# Mutating a minibinder against a clostridial anti-sigma factor antagonist

The target was an anti-sigma factor antagonist from Clostridia.

Target sequence: MPVTIETNGSTMTARLSGELDHHHTQKLREEIDRSVQKERPARLALDFSGVEFMDSSGIGLVLGRYRMMQELNGKLVLRAMPPHIRRVMRVAGIGSLEIEEESCV

Starting minibinder sequence: HSESELEEEARLLLELLKNLVKMIMEEGYDPEGVDEMIDVIDLFFEQNPGKFEDKREAFEKIAGYYRKLKNGEMSPKEARKEIMKVLEAL

In silico complex, binder last:
């Protein structure tokens, strides 16, 4: 499965893996959003430790989840972000948003 | 900012536009995903006022045709043809 979703307290963690292109991000978005709408966590964490490649569709996934969590008065957290992915997101302007980041492991 | 940073920004912007068009062109396209990519590109231009005006103009045309496609104001065939013409002119 391309995503594993676990909830621990008020934090929901979506562990992403493999390639984040528009085919995979559509399915990921649908699965993540369904879980968030049902459980309405205070924090949604996107864990990138298993991500091998990301095109700009993955950037759209991040921005969309940021806005969804803002509407719910929750927070988006980005975990285990590889440096090359962080750089792409910074160039695209994601770095100007209030998104929590946890260091890459 | 440095010349290499400007070149990287231009390259990324072109890739964003290409991926946006690719998503619109696919059979059974994902309108929520397209809207999110439009938001990403909007954010890029908000952060880079006055830069890459040729690509900004192209983006505005593409987004305009996509909106007509989404609202039923243009047929999918017509909208996609016009969108490809805009991209190819870059």

All structures and binding outcomes here were predicted by modeling and scoring the interface, not measured.

1. The binder was mutated from E to R at position 8 and E to D at position 9, both in helix 1. E8 had formed a salt bridge with target R87, while E9 had only grazed target V91. This design was a poorer predicted binder than the starting sequence, which remained the parent. R8 made little contact with R87, and D9 stayed marginal. Replacing an opposite charge with a like one was the probable cost.

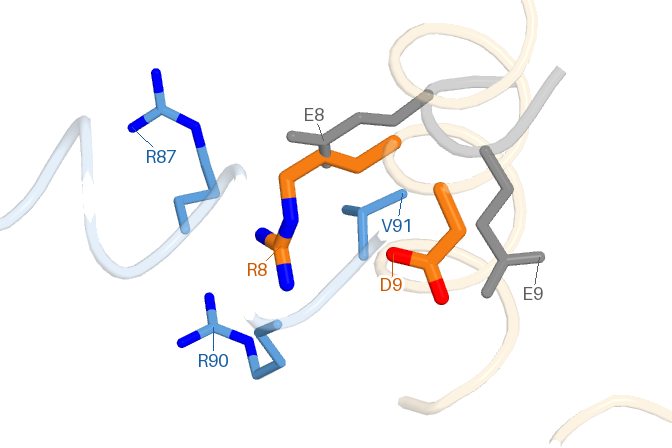
E to R at position 8 and E to D at position 9 near target R87, R90 and V91, with old side chains gray, new ones orange and target residues blue. Only one of the repeated predictions is pictured each time, with dashes for its possible hydrogen bonds; the text goes by what most predictions agree on, which may be fewer bonds.

2. Helix 2 received E to W at position 36 and L to H at position 43. E36 had lain against target G60 and G64 and paired with R65, and L43 had rested on target G93 and I94. Together the mutations were expected to hurt greatly. The binder could not be placed reliably, so new contacts were unknown. Lost charge pairing, added bulk or a polar group beside I94 could each have contributed.

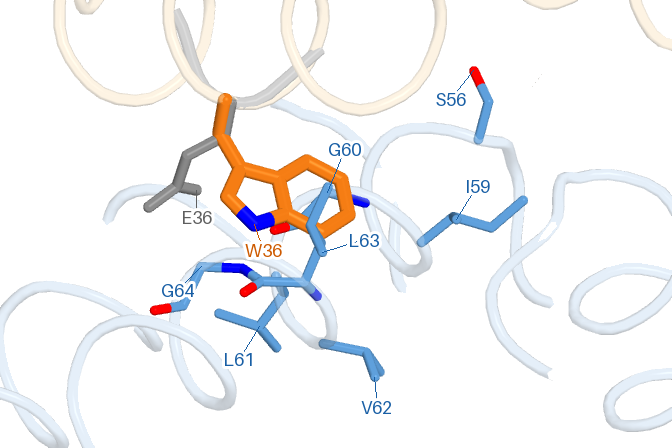
E to W at position 36, overlaid on the parent's pose, near target G60, L63 and G64.

3. E to G at position 36 came with M to L at position 37. In the parent, E36 bridged to target R65 and M37 leaned on target S56. The design was far inferior by the score and had no dependable bound arrangement. Glycine removed the acidic group and may have loosened helix 2, though the leucine's share could not be separated.

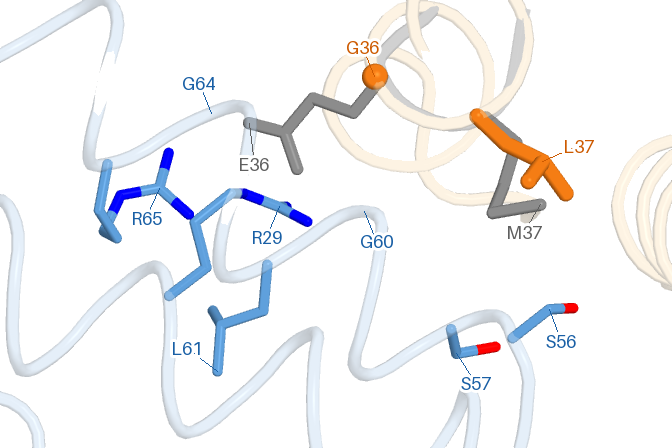
E to G at position 36 and M to L at position 37, overlaid on the parent's pose, near target S56, G60 and R65.

4. The mutations were E to W at position 8 and, in the loop after helix 1, E to S at position 26. E8 had paired with target R87, and E26 had hydrogen-bonded to target H22 and H23. A poorer predicted binder resulted. W8 lay against target R87, V88 and V91, while S26 kept only the bond to H22. The added packing apparently did not repay the lost polar interactions.

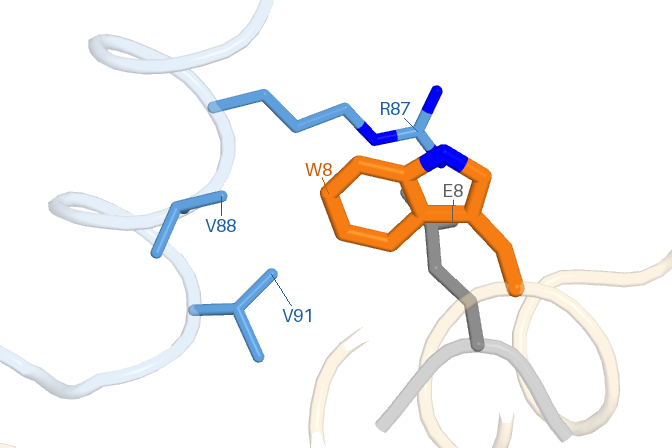
E to W at position 8, with target R87, V88 and V91.

5. This design combined M to L at position 23 in helix 1 with D to L at position 30 in the loop. M23 had touched target H22, while D30 had met target Q26 and formed a salt bridge with R29. The pair was expected to hurt badly, and the modeled placement was uncertain. Leucine could not replace the charge facing R29, a plausible but unisolated cause.

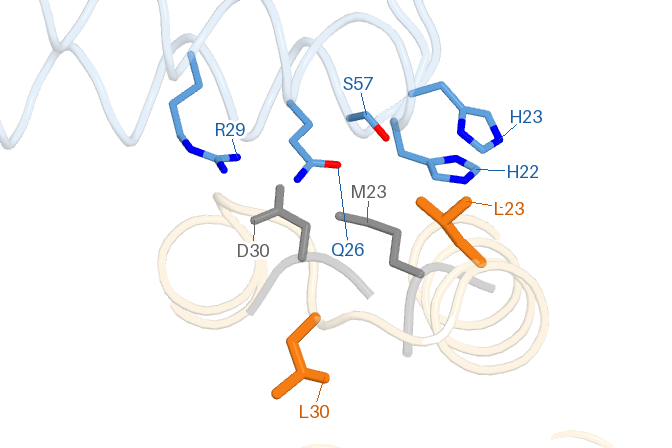
M to L at position 23 and D to L at position 30, overlaid on the parent's pose, near target H22, Q26 and R29.

6. Helix 2 was changed by E to V at position 36 and D to T at position 39. The original acids had paired with target R65 and R67, respectively. By the score, the design was far inferior. No trustworthy complex emerged, perhaps because both arginines lost their acidic partners and beta-branched residues suit helices poorly.

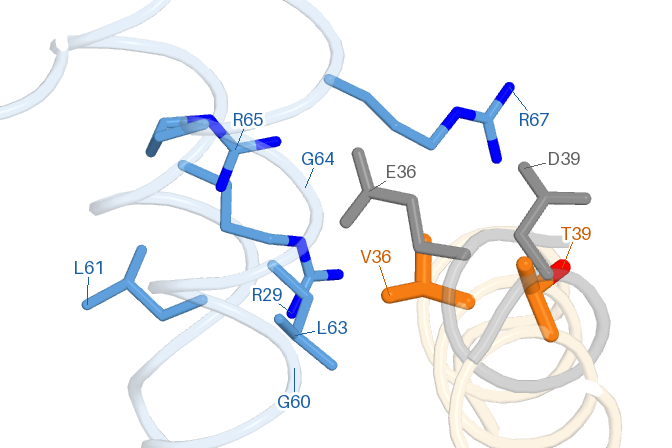
E to V at position 36 and D to T at position 39, near target G64, R65 and R67.

7. G to Q at position 33 accompanied E to H at position 36. G33, early in helix 2, had just brushed target R29, and E36 had contacted target G60, G64 and R65. This was a much poorer predicted binder, with no reliable placement. Every replacement of E36 had removed its charge and fared similarly, suggesting that the acid mattered, although none was tested alone.

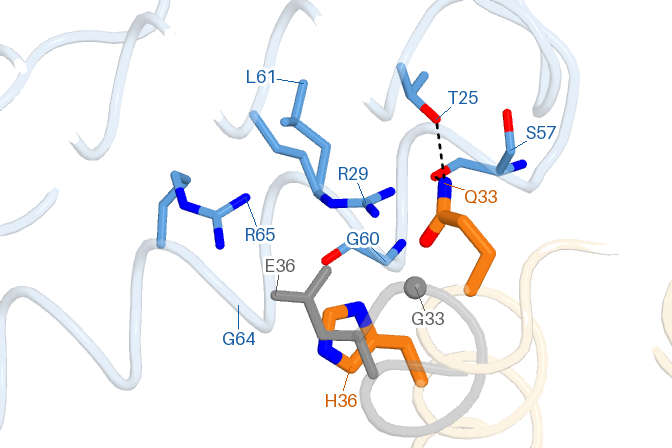
G to Q at position 33 and E to H at position 36, near target R29, G60 and R65.

8. The design carried N to L at position 19 in helix 1 and V to E at position 40 in helix 2. N19 had hydrogen-bonded to target S56 and S57, and V40 had sat against target I59 and L63. The combination was expected to hurt severely and left the binding geometry unresolved. Placing a charge against nonpolar side chains was probably costly, and losing the amide may have added to that.

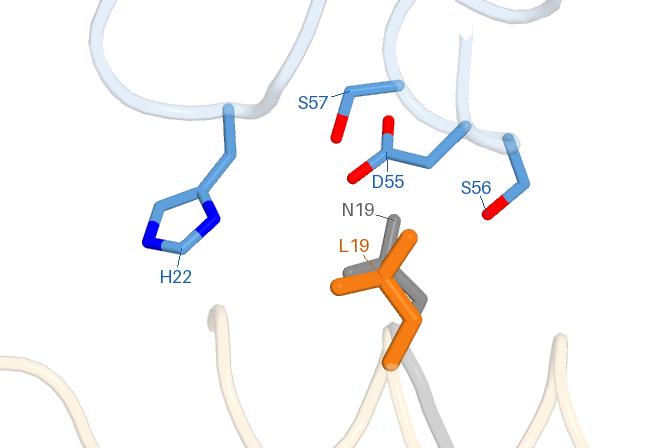
N to L at position 19, overlaid on the parent's pose, near target H22, D55, S56 and S57.

9. D to N at position 30 was paired with F to W at position 44 in helix 2. D30 had engaged target Q26 and R29, whereas F44 had scarcely reached target V91 and A92. The result was inferior by the score. N30 kept the Q26 contact but lost the salt bridge, and W44 touched A92 and hydrogen-bonded to the V91 backbone. Binder E36 picked up R29, yet these gains seemingly could not offset the lost loop charge or the larger ring.

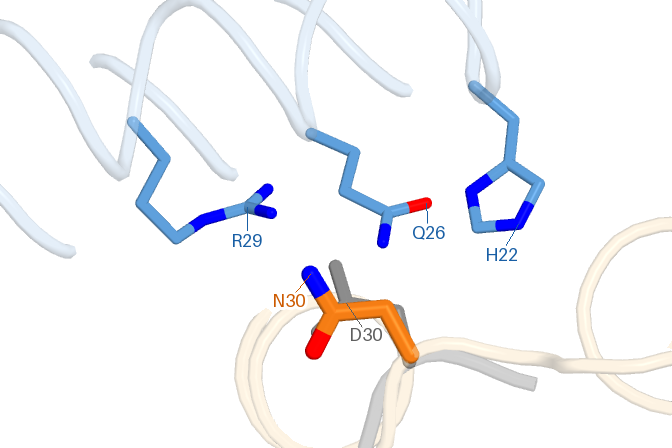
D to N at position 30, with target H22, Q26 and R29.

10. The mutations were E to Q at position 9 and L to G at position 43. E9 had been at the edge of target V91, and L43 had covered target G93 and I94. Predicted binding was much poorer, and no convincing bound structure was found. Since E9 contributed little contact, removing leucine's nonpolar bulk and helical preference seemed the likelier cause.

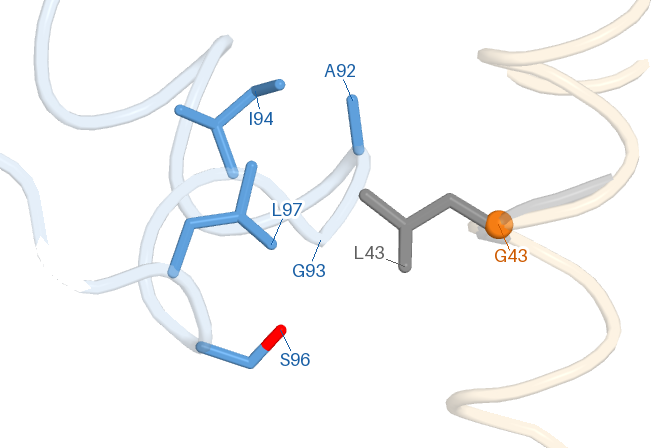
L to G at position 43, overlaid on the parent's pose, near target G93, I94 and L97.

11. L to F at position 12 in helix 1 came with E to V at position 26. L12 had contacted target V91 and A92, and E26 had bonded to target H22 and H23. The mutations were expected to help, and this design became the parent. F12 kept leucine's partners and also reached target I59 and V88, while V26 hardly met H22. Binder E8 and D39 gained contact with target V91 and L63, respectively. Fuller coverage of the hydrophobic patch probably outweighed the lost hydrogen bonds, though neither mutation was isolated.

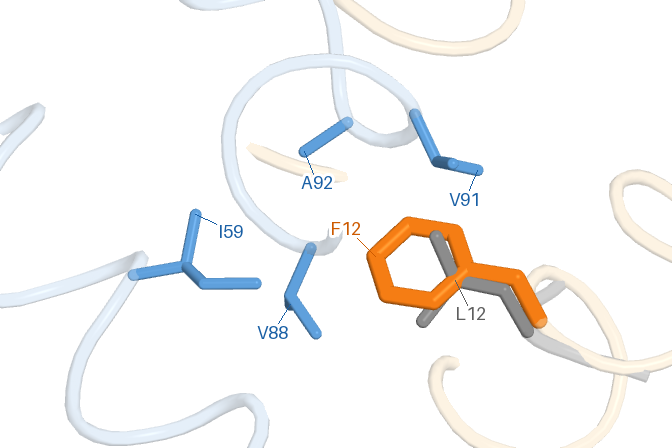
L to F at position 12, with target I59, V88, V91 and A92.

12. The new parent received M to Q at position 25 and M to N at position 37. M25, at the end of helix 1, had no persistent target contact, and M37 had rested on target S56. Superior by the score, this design became the parent in turn. N37 stayed against S56 and hydrogen-bonded to it and to target S57, while Q25 remained uninvolved. Binder E36 lost contact with target G64, as did binder D39 with target L63. An amide likely suited the serines better than methionine, although an indirect effect of Q25 was possible.

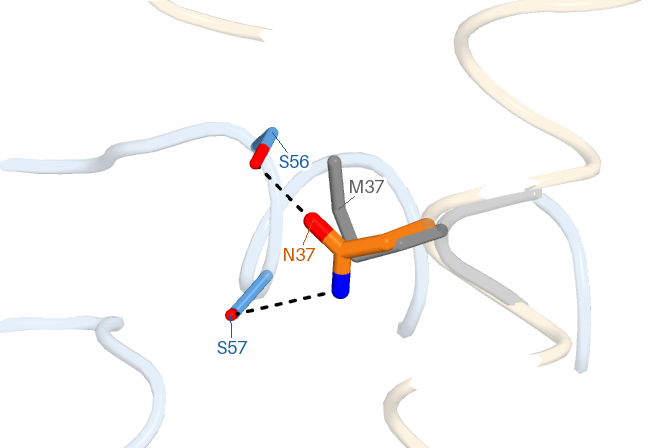
M to N at position 37, with target S56 and S57.

13. K to L at position 22 in helix 1 was combined with D to E at position 30. K22 had lain against target H22, and D30 had contacted target Q26 and R29. The design was a far poorer predicted binder. L22 lost H22, whereas E30 kept both partners and the salt bridge. Binder E36 gained contacts, but binder E8, F12 and N19 lost their links to target R87, I59 and S57, respectively. Either mutation may have shifted helix 1.

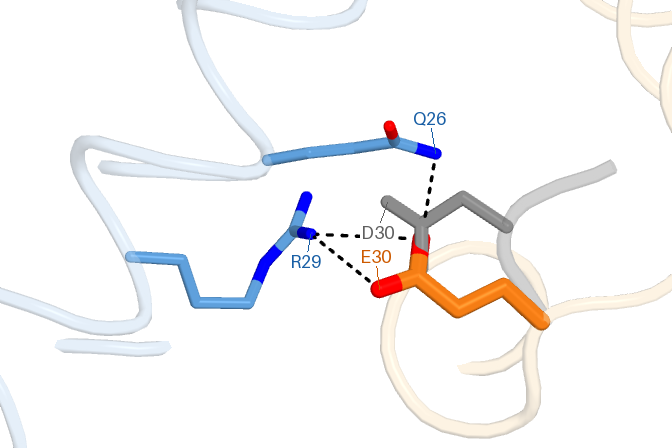
D to E at position 30, with target Q26 and R29.

14. The start of helix 2 took E to I at position 32 and G to D at position 33. E32 had formed a salt bridge with target R29, which G33 only skimmed. These mutations were expected to hurt substantially. I32 lay against R29 and D33 took over the salt bridge, so the local contacts did not explain the drop. Binder N19 and N37 both lost hydrogen bonds to target S57, hinting at a wider displacement.

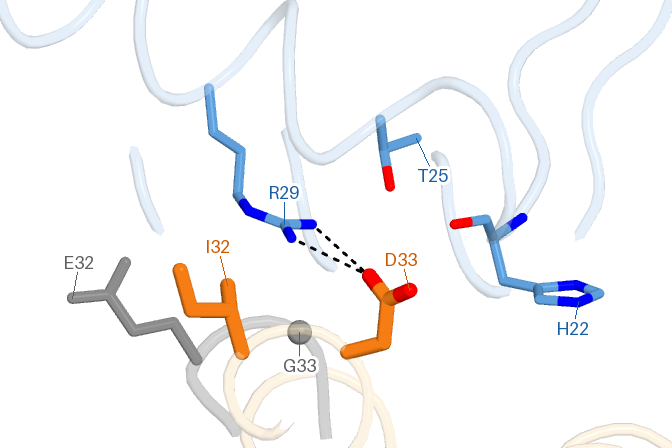
E to I at position 32 and G to D at position 33, with target H22, T25 and R29.

15. The mutations were S to G at position 4 in helix 1 and Q to N at position 47 in helix 2. S4 had made no lasting target contact, and Q47 had hydrogen-bonded to target S96. Predicted binding was essentially unchanged, and the parent was kept. G4 stayed out of contact, while N47 retained the bond and touched target G93. The shorter amide apparently did the same job.

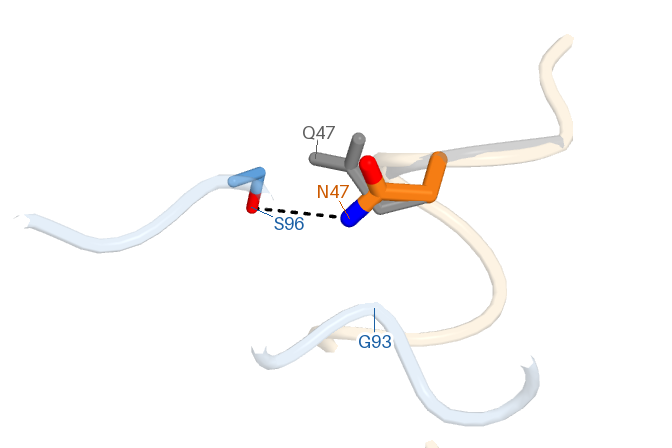
Q to N at position 47, with target G93 and S96.

16. F to V at position 12 accompanied Q to R at position 47. In this parent, F12 touched target I59, V91 and A92, and Q47 bonded to target S96. The design was about level by the score and was not carried forward. V12 contacted target V88 and V91, and R47 kept the S96 bond. Binder L16 lost target S56, and binder N19 lost its serine hydrogen bonds. In possible compensation, binder E15 bonded to target S56 and H84, and binder E9 met V91.

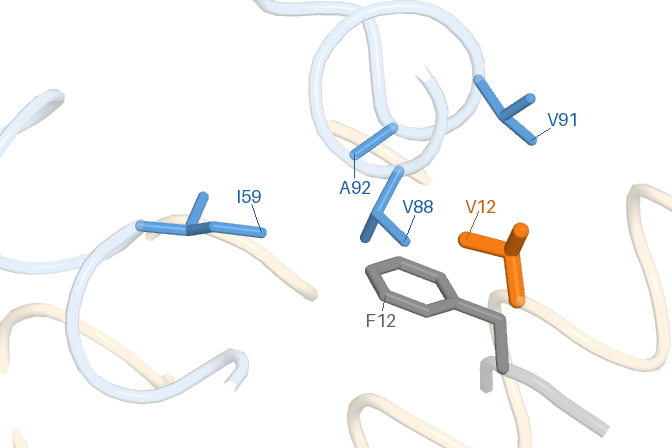
F to V at position 12, with target I59, V88, V91 and A92.

17. Helix 1 received N to L at position 19 and M to Q at position 23. N19 had bonded to target S56 and S57, and M23 had touched target H22. A much poorer predicted binder resulted. L19 lay against all three without hydrogen bonds, Q23 made no stable contact, and binder N37 lost its hold on the serines. Disruption of this polar cluster probably outweighed new contacts from binder E36 to target R29 and from binder Q47 to target G93.

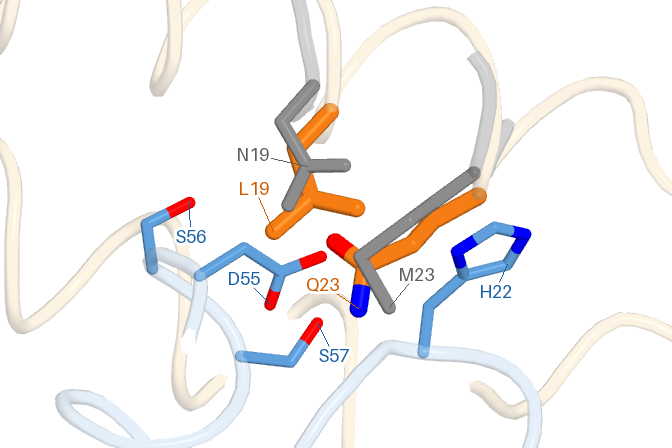
N to L at position 19 and M to Q at position 23, with target H22, D55, S56 and S57.

Design 12 was the best overall, a far better predicted binder than the start, with a confidently modeled interface. It carried L to F at position 12, M to Q at position 25, E to V at position 26 and M to N at position 37.

Final sequence: HSESELEEEARFLLELLKNLVKMIQVEGYDPEGVDENIDVIDLFFEQNPGKFEDKREAFEKIAGYYRKLKNGEMSPKEARKEIMKVLEAL

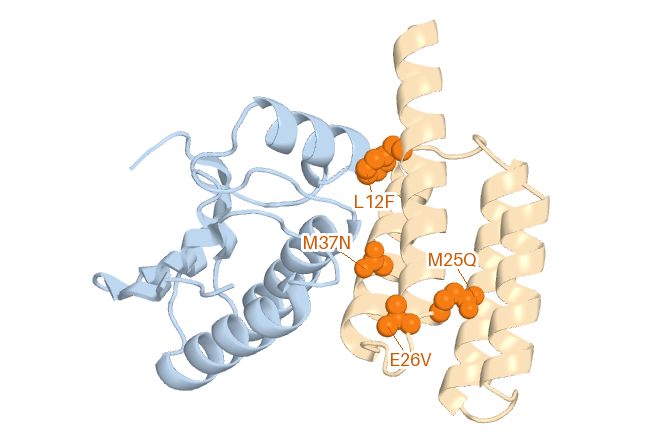
The final complex, with the target pale blue, the binder pale orange and side chains that differ from the start as orange spheres.

Because mutations came in pairs, the preference at each position remained an inference. The predictions favored acids at binder positions 8, 30, 32, 36 and 39, facing the target's arginines R87, R29, R65 and R67. They also favored asparagines at binder positions 19 and 37, hydrogen-bonding to target S56 and S57. Nonpolar side chains suited binder positions 12, 40 and 43, opposite target I59, V91, A92 and I94. Phenylalanine served at position 12, though valine was comparable alongside arginine at position 47, where Q, N and R all bonded to target S96. Binder K22 and M23 were best left against target H22, whereas the acid at position 26 was dispensable.

The predictions disfavored designs that removed the arginine-facing acids, put leucine at position 19, charged position 40, or made position 43 tiny or polar. Even designs that kept a salt bridge to target R29 by lengthening or moving an acid were much poorer predicted binders, so matching charge was not enough when neighboring contacts were lost.